The target is a DUF2969 domain-containing protein from Lactiplantibacillus: MARKDKAISVTLNETKVNGQPVTEVLIGKQVIGQVTQVGERFEAEMVSDNQPFAHTKSFDESLQEILSAYHLHKG

The starting binder is a 123-residue nanobody: EVQLVESGGGVVQPGGSLRLSCAASGFTLSSYEMYWYRQAAGIERELIAAILSGNILVYVDSVKGRFTISRDNSENTMYLQMNSLRAEDTGLYYCARDSGGGTFGMKGGNLIWGQGTLVTVSS

Computed backbone of the complex, before any changes:
Amino acid sequence: MARKDKAISVTLNETKVNGQPVTEVLIGKQVIGQVTQVGERFEAEMVSDNQPFAHTKSFDESLQEILSAYHLHKG
Amino acid sequence: EVQLVESGGGVVQPGGSLRLSCAASGFTLSSYEMYWYRQAAGIERELIAAILSGNILVYVDSVKGRFTISRDNSENTMYLQMNSLRAEDTGLYYCARDSGGGTFGMKGGNLIWGQGTLVTVSS
């Protein structure tokens, strides 16, 4: 049975902002957001807002928050 | 018994291609977030690609456009197609499954690991 689910391809780029590690999230060549680790938690930030909008226990959750927010604006 | 068995590693020339396989047993692969990591000598394991919930494919920048992660649910197997290989891609490649413990696997937390398959890119 053929699968018809569409995959969403995301690129992660590790960089630094003011000497602190930051993971940029890209779709294609476009940076759409970033994730920063703060202690044992993670902060999600959209590139358009330049401030955190979600705090999560895991990187995956922050990434999915960014992707969900991105799709709402596309939708 | 949960097991992950990697295969497909070998020696290739720069610019060459390899396809790695990760055969899963004891669980349904499509029900879990799955990862490929690699480890070069003297370096910590690093994430290179993942399949996350919602069919989200993740690549680190250094492999974007060269590596493709995929899975075949009927064979309970995940793949990593590696093209345009470079000397810097040499290392031990591991597949991993999220353990469900809540800590993100990209930070090396609660993962279940295979034993690894060696990839050597050498002229």
């Amino acid at each position: 049975m053929a699968r018809k689910d569409k995959a969403i391809s995301v690129t992660l780029n590790e960089t630094k902002v003011n000497g602190q590690p930051v993971t940029e999230v890209l779709i294609g060549k476009q940076v759409i957001g970033q994730v920063t680790q703060v202690g044992e938690r993670f902060e999600a930030e959209m590139v358009s807002d330049n401030q955190p909008f979600a705090h999560t226990k895991s990187f995956d959750e922050s990434l999915q928050e960014i992707l969900s927010a991105y799709h709402l604006h596309k939708g | 018994e949960v097991q992950l068995v990697e295969s497909g590693g070998g020696v290739v020339q720069p610019g060459g291609s390899l396809r790695l396989s990760c055969a899963a047993s004891g669980f349904t692969l499509s029900s879990y977030e799955m990862y490929w990591y690699r480890q070069a000598a003297g370096i910590e394991r690093e994430l290179i690609a993942a399949i996350l919930s919602g069919n989200i494919l993740v690549y680190v920048d250094s492999v974007k456009g060269r590596f493709t992660i995929s899975r075949d649910n009927s064979e309970n197997t995940m793949y990593l197609q590696m093209n345009s290989l470079r000397a810097e891609d040499t290392g031990l490649y591991y597949c991993a499954r999220d353990s469900g413990g809540g800590t993100f696997g990209m930070k090396g937390g609660n993962l279940i690991w295979g034993q690894g398959t060696l990839v050597t890119v050498s002229s």

The site has two parts. Binder residues 55 to 61, in and just beyond CDR2, pair backbone to backbone with the target strand carrying Ile8, Val10 and Leu12. CDR1 and CDR3 meet the start of a target helix at Phe59 and Asp60, with CDR3 also reaching target Gln37 and Phe42.

Numbering is sequential along each chain, not by an antibody scheme, and all mutations are in the binder. Every complex here is a computed model, so every outcome is a prediction rather than a measurement. The baseline is the best design so far.

## Variant 1: position 107

Mutating lysine 107 to tyrosine in CDR3 leaves the prediction level, and the start remains the baseline. The tyrosine trades a hydrogen bond to target Gln37 for one to Glu14 and lies against Phe59 as well as Phe42. Binder Phe104 meanwhile loses contact with target Asp60, so the changes may cancel.

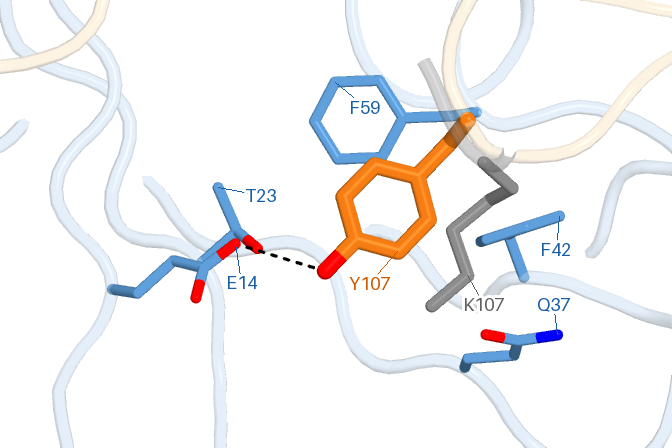
Lysine 107 (gray) to tyrosine (orange), with target Glu14, Gln37, Phe42 and Phe59 in blue. Each close-up shows one of several predicted models, with close polar atoms joined by dashes; the description keeps to bonds found in a majority of the models.

## Variant 2: positions 52 and 107

Leucine 52 to tyrosine with lysine 107 to serine underperforms in silico. In CDR2, Tyr52 gains a hydrogen bond to target Asp60 and rests on Leu63 and Gln64, but the short Ser107 gives up target Gln37 and Phe42. That loss may outweigh the new contacts, though neither mutation is tested alone.

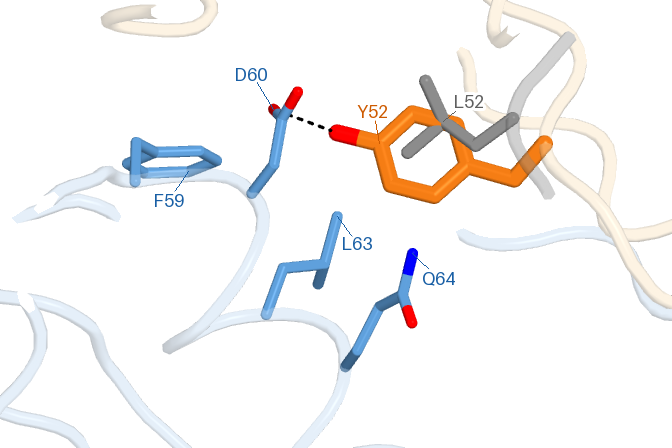
Leucine 52 to tyrosine beside target Asp60, Leu63 and Gln64.

## Variant 3: positions 55 and 58

Asparagine 55 to glutamate with valine 58 to tyrosine gives a large predicted loss. In the baseline these CDR2 residues lie along the paired strand, against target Ala7 and Leu12 respectively. The variant cannot be placed reliably, so crowding by the bulky tyrosine is only a possible cause.

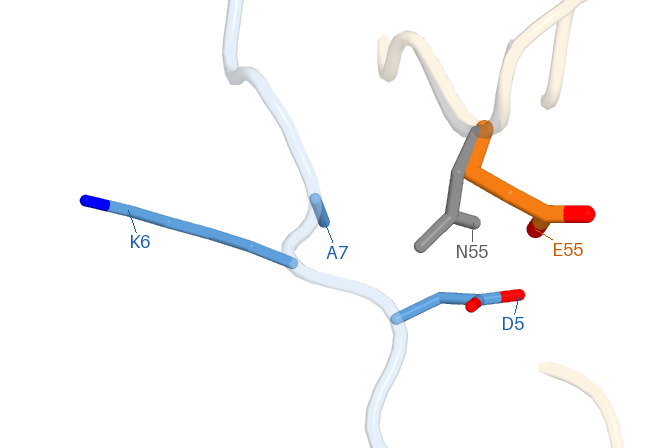
Asparagine 55 to glutamate, overlaid on the baseline pose near target Asp5, Lys6 and Ala7.

## Variant 4: positions 35 and 59

Tyrosine 35 to valine with tyrosine 59 to histidine makes no clear predicted difference, and neither is kept. Val35 in CDR1 cannot hydrogen-bond to target Asp60 as the tyrosine does, while His59 in CDR2 preserves the backbone bonds to target Val10 and Leu12. An even result could hide opposing effects.

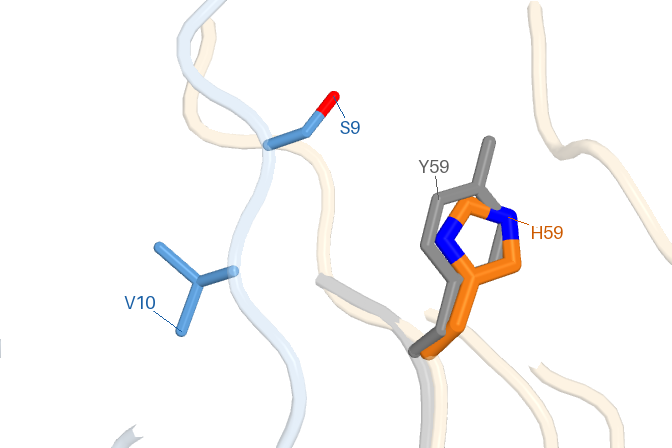
Tyrosine 59 to histidine next to target Ser9 and Val10.

## Variant 5: positions 35 and 55

Combining tyrosine 35 to methionine and asparagine 55 to valine comes out behind in the prediction. Met35 drops the hydrogen bond to target Asp60. Val55 holds its backbone bond to target Ile8 but no longer rests on Ala7, so either mutation could be responsible.

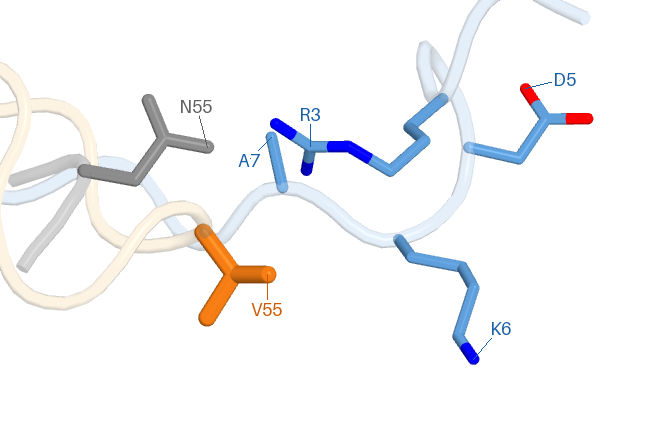
Asparagine 55 to valine near target Asp5, Lys6 and Ala7.

## Variant 6: position 58

Valine 58 to serine, on its own, underperforms badly in silico. The valine sits against target Leu12 amid the strand pairing, and with serine no dependable binding mode emerges. A small polar group probably cannot replace the nonpolar contact that supports the neighbouring backbone bonds.

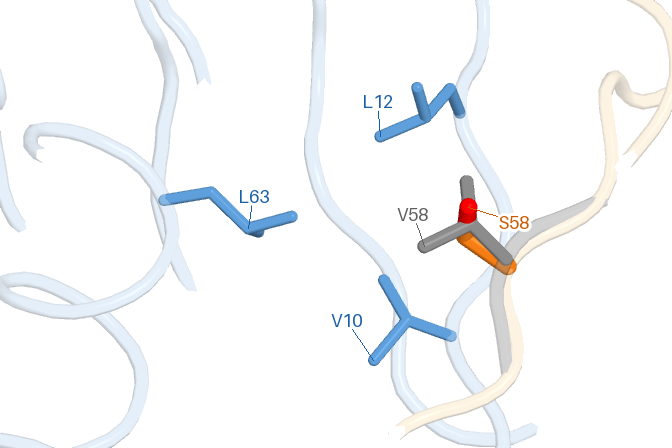
Valine 58 to serine, overlaid on the baseline pose with target Val10, Leu12 and Leu63.

## Variant 7: position 59

A large predicted loss follows from tyrosine 59 to tryptophan. The tyrosine bonds to target Val10 and Leu12 through its backbone, which tryptophan could do in principle, yet the modelled complex becomes unreliable. Since histidine is tolerated, the larger double ring may not fit beside the strand.

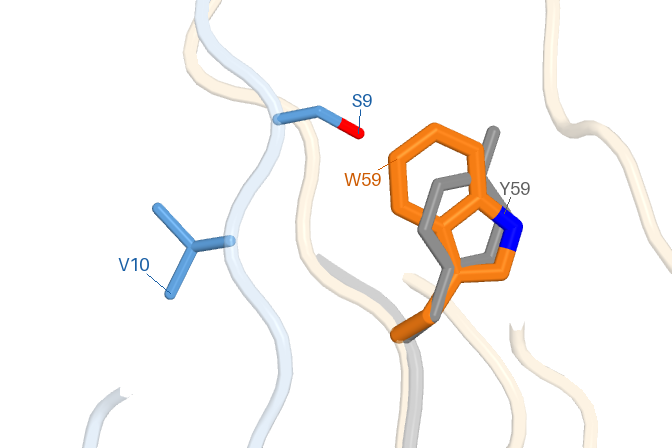
Tyrosine 59 to tryptophan, overlaid on the baseline pose by target Ser9 and Val10.

## Variant 8: positions 33 and 55

Glutamate 33 to leucine with asparagine 55 to arginine falls behind in the prediction. Leu33 removes a CDR1 negative charge near target Asp60 but offers it no polar partner, and Arg55 retains the contacts with target Ala7 and Ile8. Binder Lys107 leaves target Phe42 while binder Ser53 gains a bond to target Gln64, so the contacts give no clear explanation.

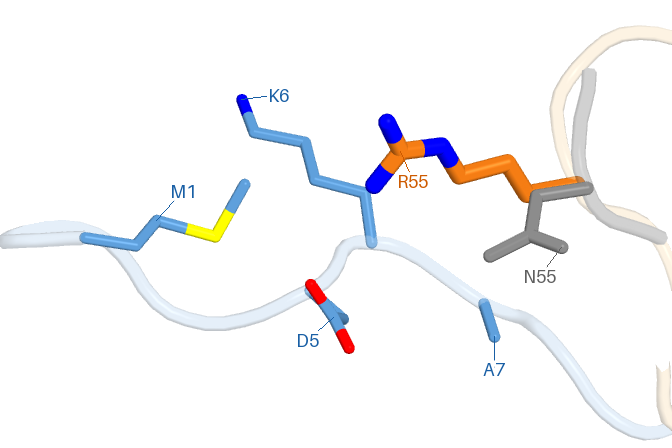
Asparagine 55 to arginine near target Asp5, Lys6 and Ala7.

## Variant 9: positions 35 and 57

Tyrosine 35 to arginine with leucine 57 to tryptophan is a predicted loss. Arg35 forms a salt bridge with target Asp60, and Trp57 maintains the CDR2 strand pairing. However, binder Met106 and Lys107 lose their contacts with target Phe59 and Phe42 respectively, which suggests that a new charge pair need not compensate for poorer nonpolar packing.

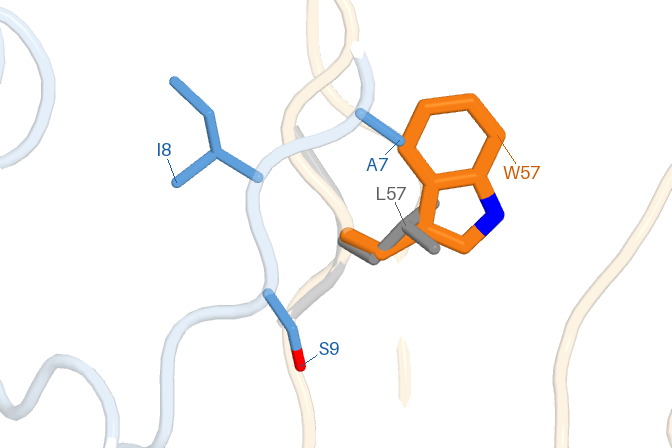
Leucine 57 to tryptophan along target Ala7, Ile8 and Ser9.

## Variant 10: positions 102 and 104

Glycine 102 to phenylalanine with phenylalanine 104 to methionine, both in CDR3, roughly ties the baseline in silico and is not kept. Phe102 adds a backbone hydrogen bond to target Ser58. Met104 touches only target Phe59, whereas the original ring spans Ser58 to Asp60, so the trade may be even.

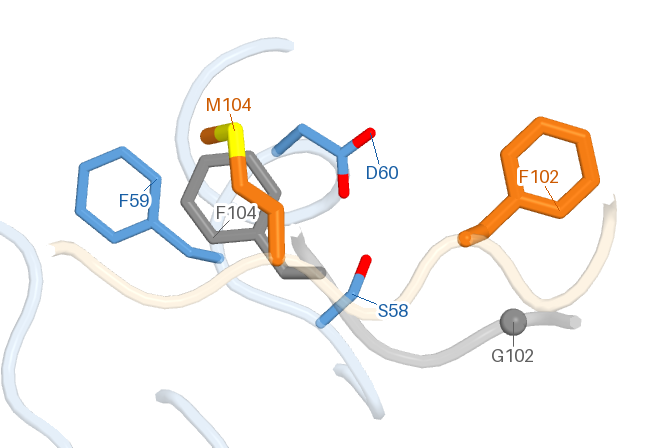
Glycine 102 to phenylalanine and phenylalanine 104 to methionine, with target Ser58, Phe59 and Asp60.

## Variant 11: positions 59 and 107

Tyrosine 59 to histidine with lysine 107 to tyrosine comes out ahead in the prediction, and both enter the baseline. His59 keeps the strand pairing. Tyr107 hydrogen-bonds to target Thr23 and lies against Gln37, Phe42 and Phe59, a largely aromatic patch that suits a ring. Because Tyr107 alone is neutral, His59 appears to contribute, at least in this pairing, although its contacts do not show how.

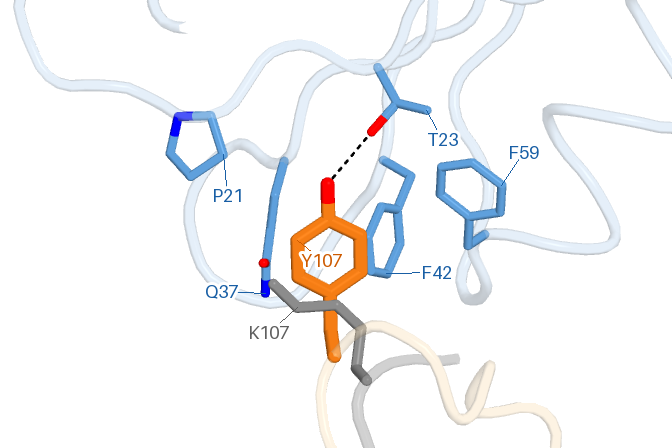
Lysine 107 to tyrosine among target Thr23, Gln37, Phe42 and Phe59.

## Variant 12: position 104

Phenylalanine 104 to glycine brings a predicted gain and is carried forward. The ring's contacts with target Phe59 and Asp60 disappear, and binder Tyr107 comes away from target Gln37 and Phe42. In exchange, binder Gly105 and Met106 make backbone hydrogen bonds to target Asp60. Removing the bulk plausibly lets the loop's backbone approach the carboxylate.

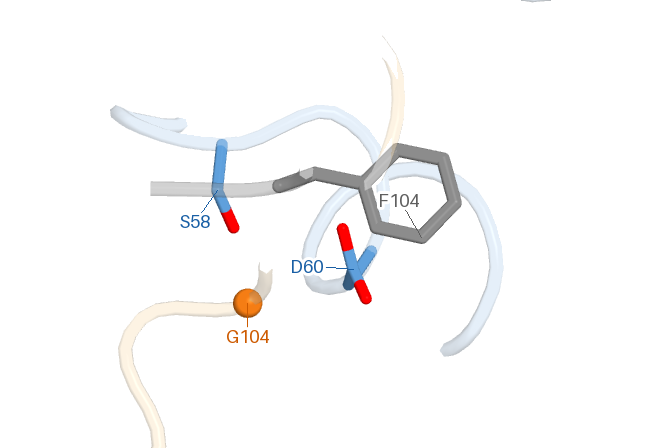
Phenylalanine 104 to glycine near target Ser58 and Asp60, with the previous binder overlaid on the new pose.

## Variant 13: position 106

Methionine 106 to alanine underperforms the new baseline in silico. Alanine still touches target Phe59 but loses both the packing and the backbone bond at Asp60. The long methionine side chain may hold this part of CDR3 where that bond can form.

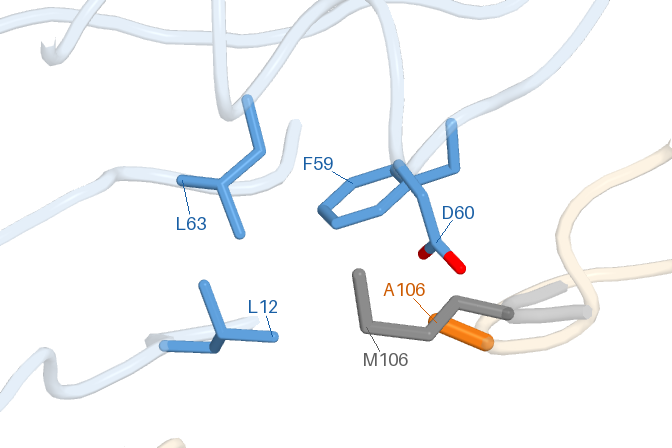
Methionine 106 to alanine facing target Leu12, Phe59, Asp60 and Leu63.

## Variant 14: positions 54 and 58

Glycine 54 to aspartate with valine 58 to glutamate comes out far behind in the prediction. There is no trustworthy complex to inspect. In the baseline, Gly54 only grazes target Lys6, whereas Val58 meets target Leu12. A charge at that nonpolar contact is the likelier cause, given the serine result, but Asp54 may contribute.

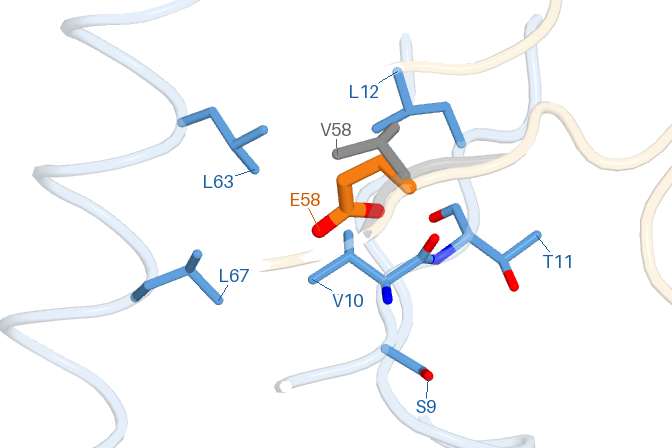
Valine 58 to glutamate, overlaid on the baseline pose with target Val10, Leu12, Leu63 and Leu67.

## Variant 15: positions 54 and 105

The prediction shows a loss for glycine 54 to serine with glycine 105 to lysine. Ser54 finds no lasting partner, and Lys105 lacks the glycine's backbone bond to target Asp60. Binder Ser53 also loses its backbone bond to target Gln64, though binder Asn55 gains a bond to target Asp5. Either glycine may allow a loop shape that larger residues disfavor.

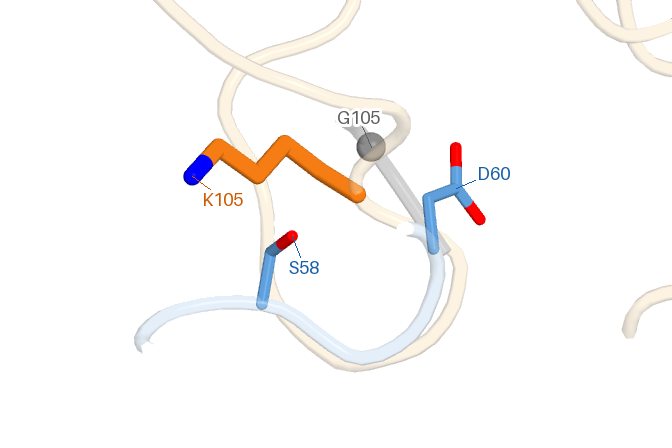
Glycine 105 to lysine beside target Ser58 and Asp60.

## Variant 16: positions 52 and 55

Leucine 52 to phenylalanine with asparagine 55 to proline produces a large predicted loss. Phe52 settles against target Leu63, Gln64 and Leu67, and Pro55 retains the strand contacts. Elsewhere, hydrogen bonds vanish from binder Tyr35 and Gly105 to target Asp60, and from binder Ser53 to target Gln64. Added bulk or stiffness in CDR2 may disturb the fit along the helix.

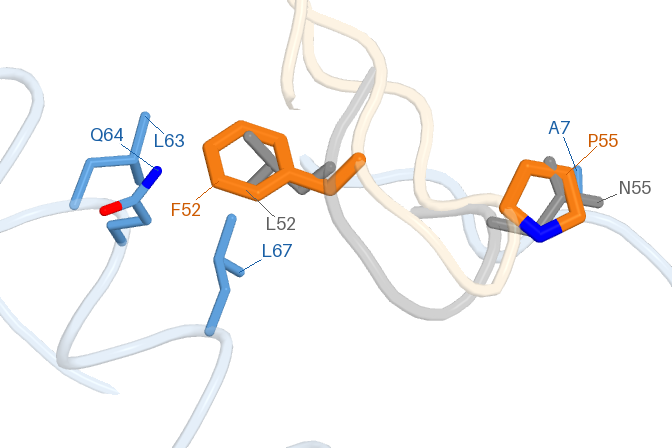
Leucine 52 to phenylalanine and asparagine 55 to proline near target Ala7, Leu63, Gln64 and Leu67, with the baseline overlaid on the new pose.

## Variant 17: position 106

With methionine 106 to valine, the design underperforms in silico. Valine keeps none of the methionine's steady contacts with target Phe59 and Asp60. Taken with the alanine result, this suggests that the position needs reach and flexibility as well as nonpolar character.

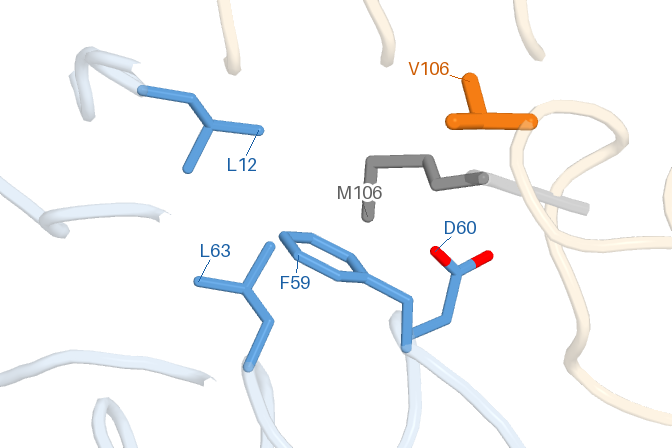
Methionine 106 to valine facing target Leu12, Phe59, Asp60 and Leu63.

## Variant 18: positions 33 and 104

Glutamate 33 to asparagine with glycine 104 to serine outperforms in silico and becomes the baseline. Asn33 replaces a like charge near target Asp60 with a hydrogen bond, and binder Tyr35 now also rests against that aspartate. Ser104 only brushes target Ser58, and binder Gly105 loses its bond to target Asp60. Relief of repulsion is a plausible reason for the gain, but neither mutation is isolated.

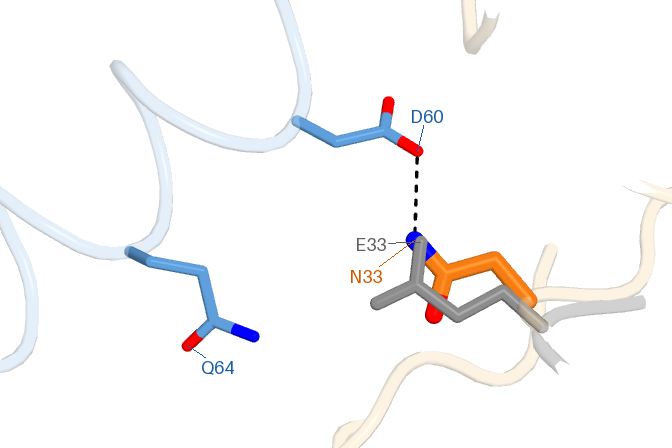
Glutamate 33 to asparagine with target Asp60 and Gln64.

## Variant 19: position 35

Tyrosine 35 to asparagine falls far behind in the prediction. The shorter side chain loses the hydrogen bond and packing at target Asp60, and the binder shifts, separating its Met106 from target Asp60 and breaking its Tyr107 bond to target Glu14. Tyr35 seems to brace this arrangement. Valine's earlier tolerance here may reflect the accompanying His59 or the different CDR3.

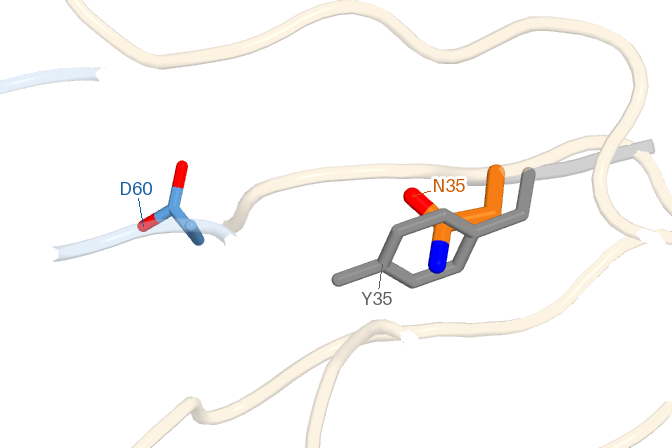
Tyrosine 35 to asparagine opposite target Asp60.

## The best design and what the target favors

Variant 18 is the best overall and comes out far ahead of the start in the prediction: EVQLVESGGGVVQPGGSLRLSCAASGFTLSSYNMYWYRQAAGIERELIAAILSGNILVHVDSVKGRFTISRDNSENTMYLQMNSLRAEDTGLYYCARDSGGGTSGMYGGNLIWGQGTLVTVSS

It carries glutamate 33 to asparagine, tyrosine 59 to histidine, phenylalanine 104 to serine and lysine 107 to tyrosine, and its interface is modelled with confidence.

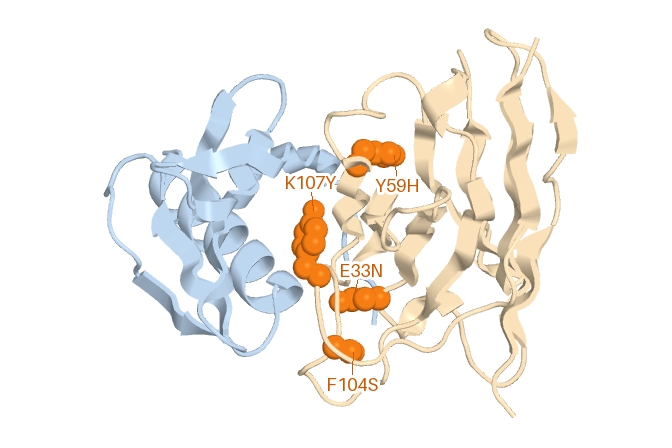
The final complex, with the target pale blue, the binder pale orange and side chains that differ from the start as orange spheres.

Along the target strand from Ile8 to Leu12, the predictions favor intact backbone pairing through binder positions 55, 57, 59 and 61. They prefer a compact nonpolar valine at 58, against target Leu12, and a modest ring such as histidine at 59. Polar replacements for Val58 and tryptophan at 59 are best avoided. Every variant altering binder Leu52, Gly54 or Asn55 also loses, though always alongside a second mutation.

Around target Asp60, the predictions favor neutral hydrogen-bond donors from the binder: Asn33, the long aromatic Tyr35 and the CDR3 backbone, with a small residue at 104 and no acid at 33. Beside target Phe59, they favor a long, flexible methionine at binder position 106 and, together with His59, a tyrosine at 107, which in the final model also reaches target Leu12 and Glu14. Shortening binder Tyr35 or Met106 is predicted to weaken this interface, and extra packing on the helix is disfavored when it comes with the loss of hydrogen bonds to target Asp60 and Gln64.